# Substitutions in an antibody Fv against a Stackebrandtia monooxygenase

The binder covers a surface of the antibiotic biosynthesis monooxygenase from *Stackebrandtia albiflava* where a largely nonpolar helical patch leads into a threonine-rich loop. All structures and binding effects described here are computed, and none has been measured.

Target sequence: MSVVTITRFHSDAASEELVARHTALVEATRAVNPGLASTWLGRASDDAWVGVWRWEDAAALDAARRNPPAEAPAVFGLATTTPTVEEVTITDLR

Starting Fv: VH: EVQLVESGGGLVQPGGSLRLSCAASGFTFSDYEMNWVRQAPGKGLEWVGFIQIKSNGETTEYSTSVKGRFTISRDNSKNTLYLQMNSLRAEDTAVYYCARYRRGGALDFWGQGTLVTVSS VL: DIQMTQSPSSLSASVGDRVTITCRASSSIYFLHWYQQKPGKAPKLLIYDASNLQSGVPSRFSGSGSGTDYTLTISSLQPEDFATYYCQQNKDEKFTFGQGTKLEIK

Numbering is sequential along each chain, not by an antibody scheme.

The heavy chain holds the loop. Heavy Glu33, Gln52 and Tyr101 hydrogen-bond to the backbone at target Thr81 or Thr82, while heavy Arg103 forms a salt bridge with nearby target Asp12. Light Tyr30 and Phe31 cover the patch around target Pro73 and Phe76, and light Glu93 reaches target Thr84 and Val85.

## 1. Light Y30R

With light Y30R, the binder is predicted to bind far more weakly than the starting design. In CDR-L1, the tyrosine rests against target Pro68, Ala72, Pro73 and Phe76. The arginine variant cannot be placed reliably, but a charged group plausibly suits this nonpolar patch poorly.

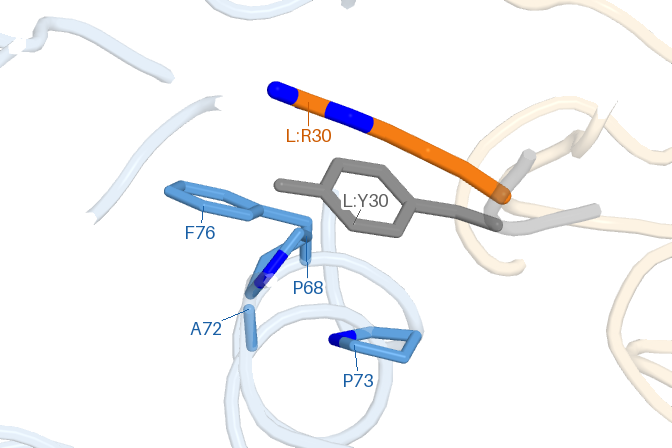
Light Y30R, with the old side chain gray, the new one orange, and target Pro68, Ala72, Pro73 and Phe76 blue. Here and below, any dashes link polar atoms that lie close in one sampled model; the description keeps to bonds found in a majority of the models.

## 2. Heavy Y101F and light Y30L

The form with heavy Y101F and light Y30L is modelled to perform worse than the start. In CDR-H3, heavy Phe101 still lies along target Thr80 to Thr82 but loses the backbone hydrogen bond to Thr81. Light Leu30 retains only target Pro68. Thinner coverage of the patch may contribute, though other hydrogen bonds also shift.

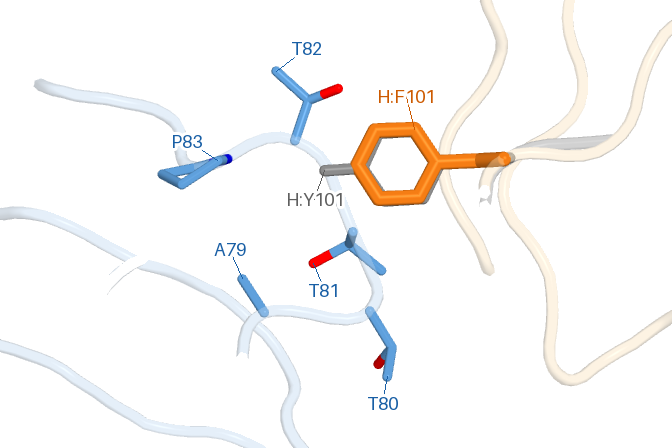
Heavy Y101F beside target Ala79 to Pro83.

## 3. Heavy R103L and light F31R

Given heavy R103L and light F31R, expected binding is greatly diminished. No dependable bound structure emerges. Leucine cannot keep the salt bridge to target Asp12, and arginine brings charge where light Phe31 meets target Pro73, Phe76 and Gly77. Either could be responsible.

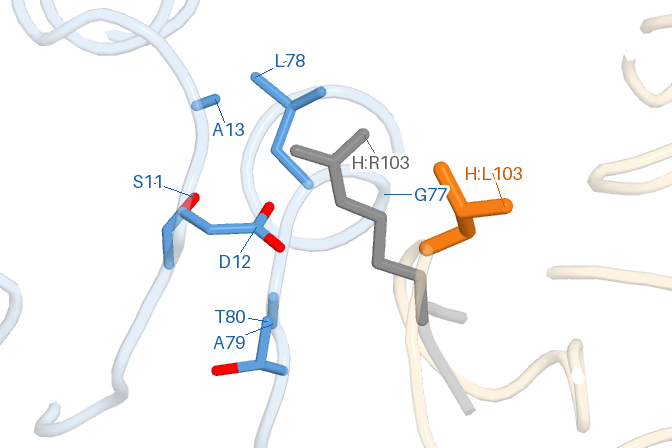
Heavy R103L near target Asp12, Gly77 and Leu78.

## 4. Heavy F50H and Y101E

Once heavy F50H and Y101E are made, the predicted grip is far looser than at the start. Both original rings contact target Thr82, and heavy Tyr101 also covers target Thr80 and Thr81. The new arrangement is uncertain, but more polar replacements may offer the threonine methyl groups a poorer surface.

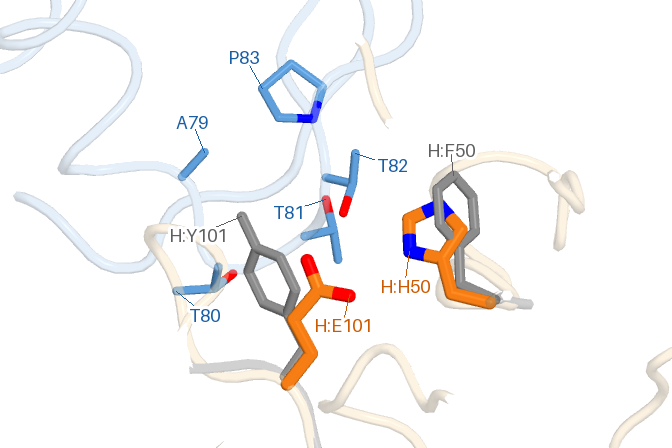
Heavy Y101E and F50H, laid onto the earlier design's pose, beside target Ala79 to Pro83.

## 5. Light E93R and F95Y

The variant carrying light E93R and F95Y is computed to bind much more weakly than the start. In CDR-L3, Glu93 contacts target Thr82 and Thr84 and hydrogen-bonds to the Val85 backbone, while light Phe95 only grazes target Thr82. Without a trustworthy structure, neither the reversed charge nor the added hydroxyl can be singled out.

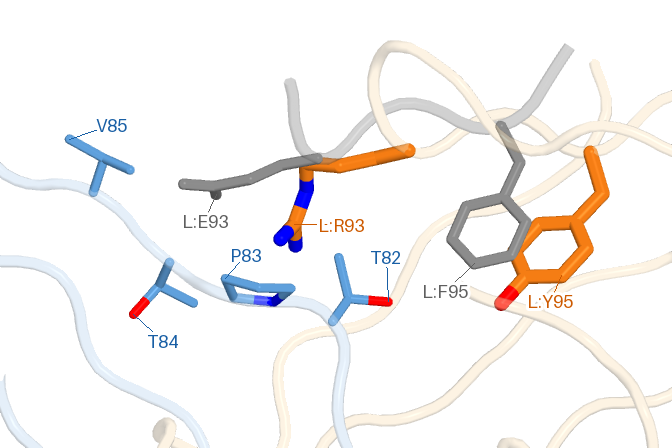
Light E93R and F95Y beside target Thr82 to Val85.

## 6. Heavy Y101F and light E93G

Against the target, heavy Y101F with light E93G is predicted to perform better than the start. The hydrogen bonds from these positions to the target Thr81 and Val85 backbones disappear, but heavy Phe101 stays against the threonines. Light Lys91 gains a bond to the target Arg65 backbone, light Phe95 settles against target Thr82, and heavy Arg103 reaches target Gly77.

Glycine may let CDR-L3 seat differently, although its effect is not isolated. Both substitutions are carried forward.

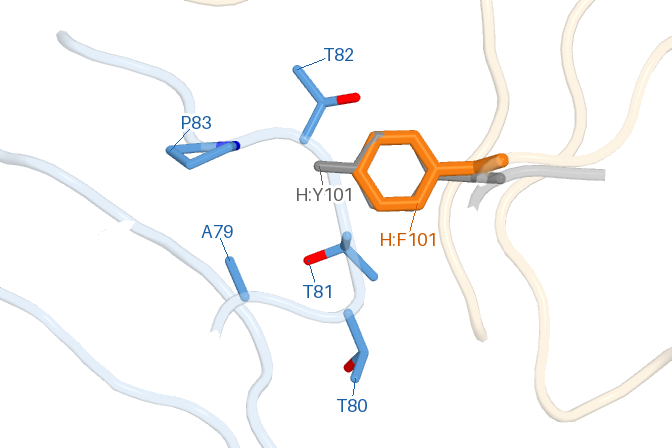
Heavy Y101F with target Thr80, Thr81 and Thr82.

## 7. Heavy F29L and light G93N

With heavy F29L and light G93N, binding is expected to fall far below that of the best design so far. Heavy Phe29 has no lasting target contact, and light Gly93 merely brushes target Thr82 and Pro83. The variant has no reliable placement, and these contacts do not explain the loss.

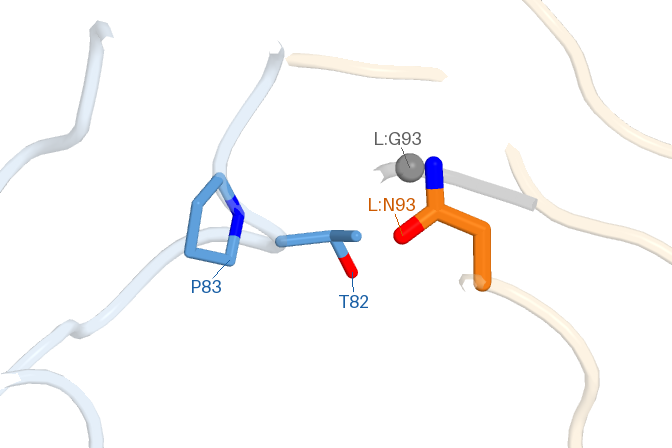
Light G93N near target Thr82 and Pro83.

## 8. Heavy R103T and light F31R

After heavy R103T and light F31R, the modelled hold is far looser than that of the best design so far. The bound geometry is unresolved. As in variant 3, the partner of target Asp12 is removed while charge is introduced at the helical patch, so the possible causes remain entangled.

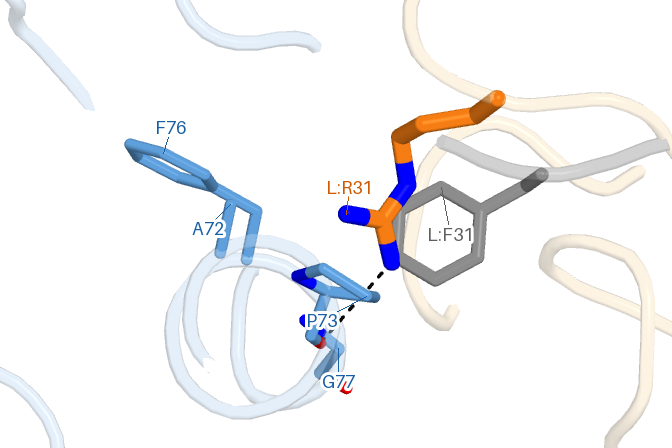
Light F31R beside target Ala72, Pro73, Phe76 and Gly77.

## 9. Heavy F101L and light D92Y

Heavy F101L with light D92Y gives far weaker predicted binding than the best design so far. Leucine keeps target Thr81 and Thr82 but loses Thr80. Light Tyr92 leans on target Arg65, which the aspartate only skimmed, and heavy Asn56 loses its hydrogen bond to target Thr81. Reduced loop coverage or the loss of negative charge near the arginine could matter.

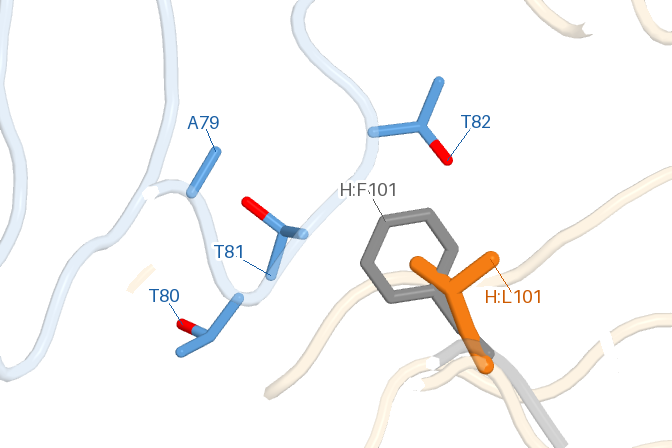
Heavy F101L beside target Ala79 to Thr82.

## 10. Light K91Y

The light K91Y form is computed to perform far worse than the best design so far. Lysine hydrogen-bonds to the backbone of target Arg65, and the tyrosine variant finds no convincing position. A rigid ring probably cannot reproduce the reach of the slender, flexible donor.

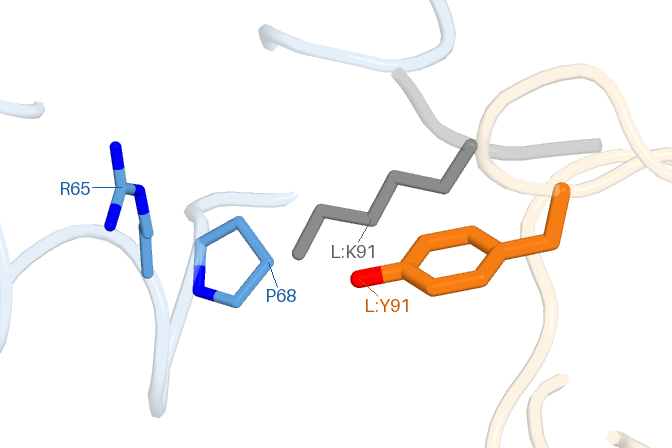
Light K91Y near target Arg65 and Pro68.

## 11. Light Y30L

Given light Y30L alone, expected binding is diminished relative to the best design so far. Leucine keeps target Pro68 but gives up Ala72, Pro73 and Phe76, and heavy Asn56 loses its bond to target Thr81. In this setting, the smaller side chain seems to leave too much of the patch uncovered.

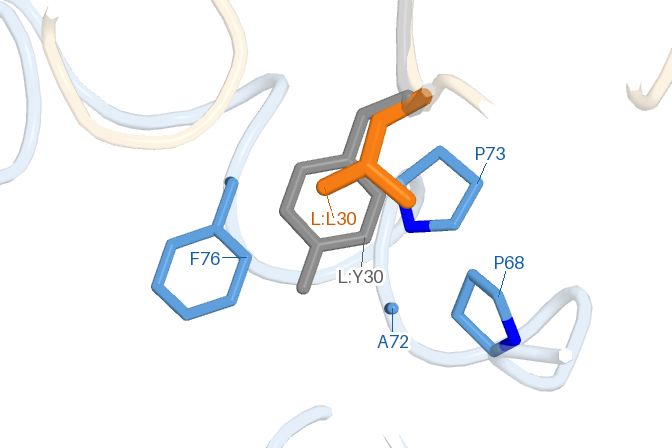
Light Y30L with target Pro68, Ala72, Pro73 and Phe76.

## 12. Light S28N and Y30W

Once light S28N and Y30W are in place, the binder is predicted to grip much more loosely than the best design so far. Tryptophan meets the same residues as tyrosine, but light Asn28 loses the serine's contact with target Pro68. Heavy Asn56 lets go of target His10 and Thr81, while heavy Arg102 gains a salt bridge to target Asp12 and heavy Gly104 a backbone bond to target Ala79. These mixed changes leave the large drop unexplained.

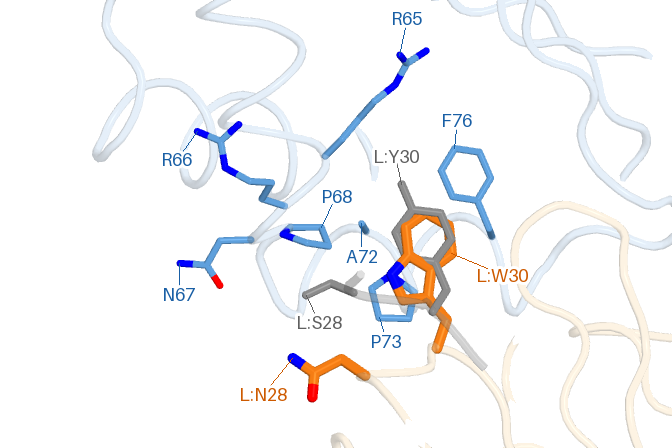
Light Y30W and S28N near target Pro68, Ala72, Pro73 and Phe76.

## 13. Heavy I53L and F101I

With heavy I53L and F101I, modelled binding is about as strong as in the best design so far. Heavy Leu53 keeps target Thr81 but loses His10, and heavy Ile101 scarcely reaches target Thr82. Heavy Gln52 and Asn56 lose hydrogen bonds to the loop. New contacts may compensate: heavy Arg103 meets target Thr80 and bonds to the Gly77 backbone, and light Asp92 meets target Val85. Neither substitution is kept.

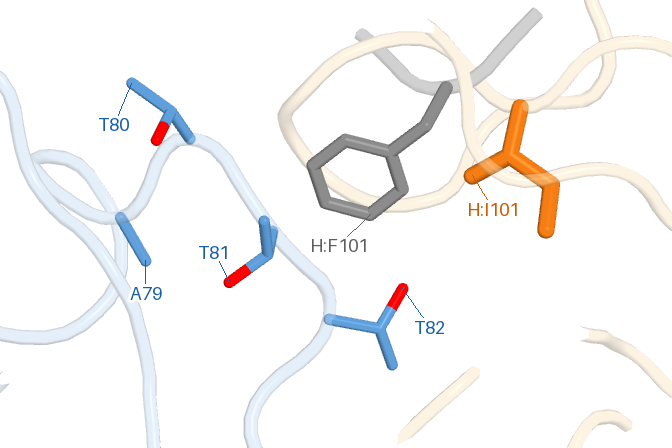
Heavy F101I beside target Ala79 to Thr82.

## 14. Light Y30L and F31N

The form with light Y30L and F31N is predicted to outperform the best design so far. Light Asn31 gives up the ring's contacts with target Phe76 and Gly77, but stays against Pro73 and hydrogen-bonds to its backbone. Light Leu30 now reaches target Phe76 as well as Pro68, and heavy Gly104 bonds backbone to backbone with target Ala79.

Since Y30L alone is unfavorable in variant 11, F31N makes the difference in this background. Its small amide may satisfy an exposed carbonyl while letting the leucine approach the helix. Both substitutions are carried forward.

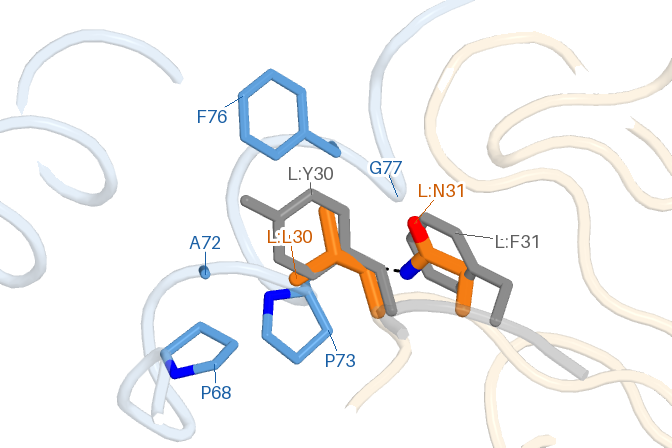
Light Y30L and F31N with target Pro68, Pro73, Phe76 and Gly77.

## 15. Heavy R102H

Given heavy R102H, binding is expected to improve on the best design so far. Arginine only grazes target Ala79, histidine grazes Ala79 and Thr80, and heavy Asn56 loses its packing against target His10. The contacts do not account for the gain. The substitution is carried forward.

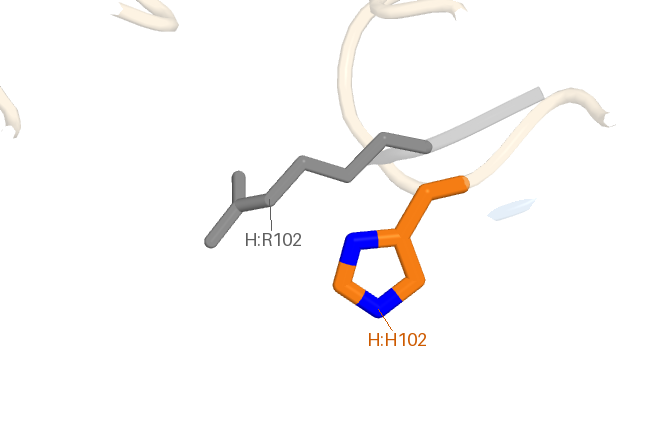
Heavy R102H, with no target residue close enough to be drawn.

## 16. Heavy I53S and G104Q

After heavy I53S and G104Q, the computed grip is far looser than that of the best design so far. No well-defined complex results. Serine offers less nonpolar surface where isoleucine meets target His10 and Thr81, and a side chain at heavy position 104 may obstruct the backbone's approach to target Ala79.

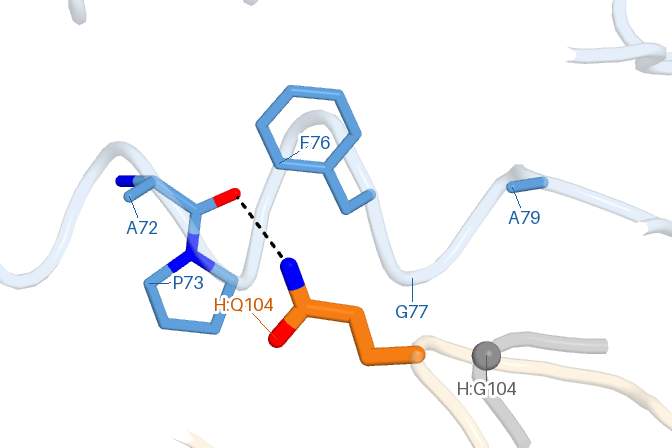
Heavy G104Q near target Pro73, Phe76, Gly77 and Ala79.

## 17. Heavy E33H and F101I

The variant with heavy E33H and F101I is predicted to bind far more weakly than the best design so far. Its placement is uncertain. Heavy Glu33 hydrogen-bonds to both the backbone and side chain of target Thr82. Because F101I is tolerated in variant 13, losing the carboxylate is the likelier cause, though the backgrounds differ.

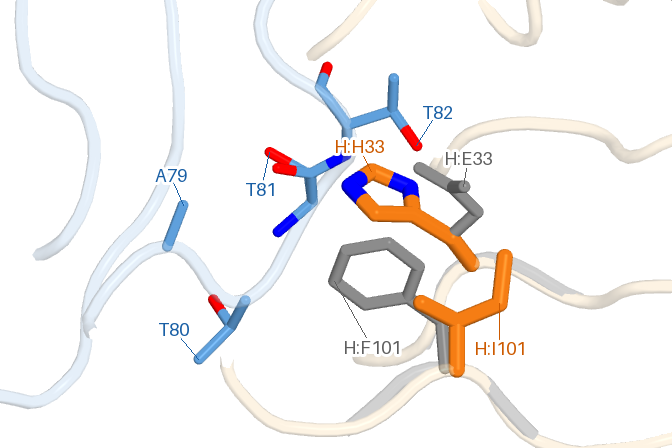
Heavy E33H and F101I, laid onto the earlier design's pose, beside target Ala79 to Thr82.

## 18. Heavy F101T and G104W

Against the target, heavy F101T with G104W is modelled to perform far worse than the best design so far. The new contacts cannot be established. Threonine removes the ring lying along target Thr80 to Thr82, and tryptophan may crowd the spot where glycine bonds to target Ala79.

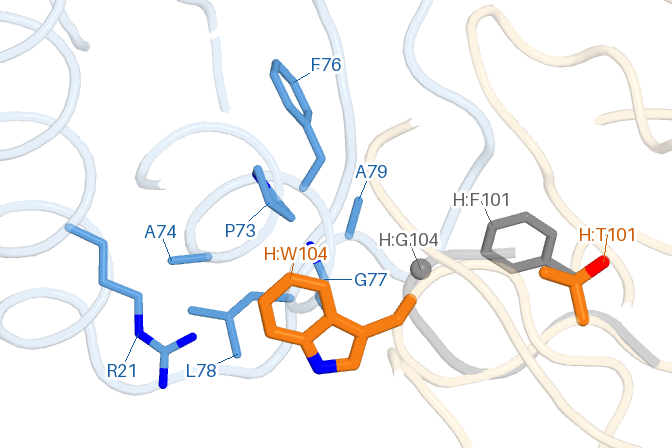
Heavy G104W and F101T, laid onto the earlier design's pose, near target Pro73 and Phe76 to Ala79.

## The final design

The best design overall is variant 15, carrying heavy Y101F and R102H with light Y30L, F31N and E93G. It is predicted to bind far better than the start, and its interface is modelled with confidence.

Final Fv: VH: EVQLVESGGGLVQPGGSLRLSCAASGFTFSDYEMNWVRQAPGKGLEWVGFIQIKSNGETTEYSTSVKGRFTISRDNSKNTLYLQMNSLRAEDTAVYYCARFHRGGALDFWGQGTLVTVSS VL: DIQMTQSPSSLSASVGDRVTITCRASSSILNLHWYQQKPGKAPKLLIYDASNLQSGVPSRFSGSGSGTDYTLTISSLQPEDFATYYCQQNKDGKFTFGQGTKLEIK

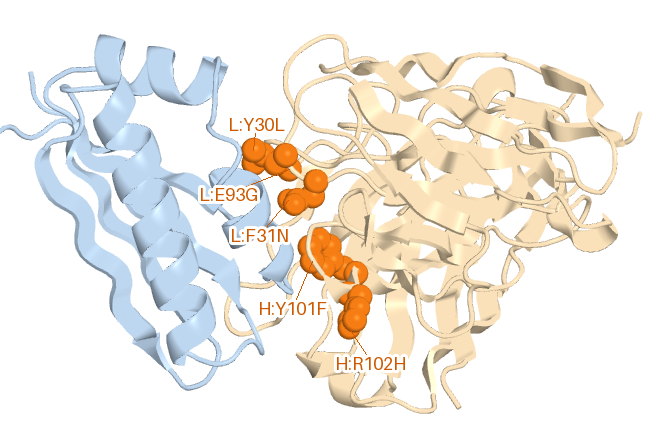
The final complex, with the target pale blue, the binder pale orange, and side chains that differ from the start as orange spheres.

## What this target wants from a binder

Along the threonine loop, the predictions favor backbone hydrogen bonds flanked by nonpolar side chains. Heavy Glu33 and Gln52 bond to target Thr82, and heavy Gly104 to target Ala79, while heavy Phe50, Ile53 and Phe101 cover the threonines. The ring at heavy position 101 is dispensable in at least one combination. Nearby, heavy Ser55 bonds to target His10 and heavy Arg103 pairs with target Asp12. Histidine is favored over arginine at heavy position 102, for no evident contact reason.

On the helical side, the predictions favor nonpolar light Leu30 against target Pro68 and Phe76, provided the small donor light Asn31 is there to bond to target Pro73. They also favor keeping light Ser28 against target Pro68 and flexible light Lys91 at the target Arg65 backbone. Glycine at light position 93 is favored together with heavy Phe101.

The clearest things to avoid are arginine at light position 30 and tyrosine at light position 91. Arginine at light position 31, larger residues at heavy position 104, and replacement of heavy Glu33 or Arg103 also accompany large predicted losses, though that evidence comes only from paired substitutions.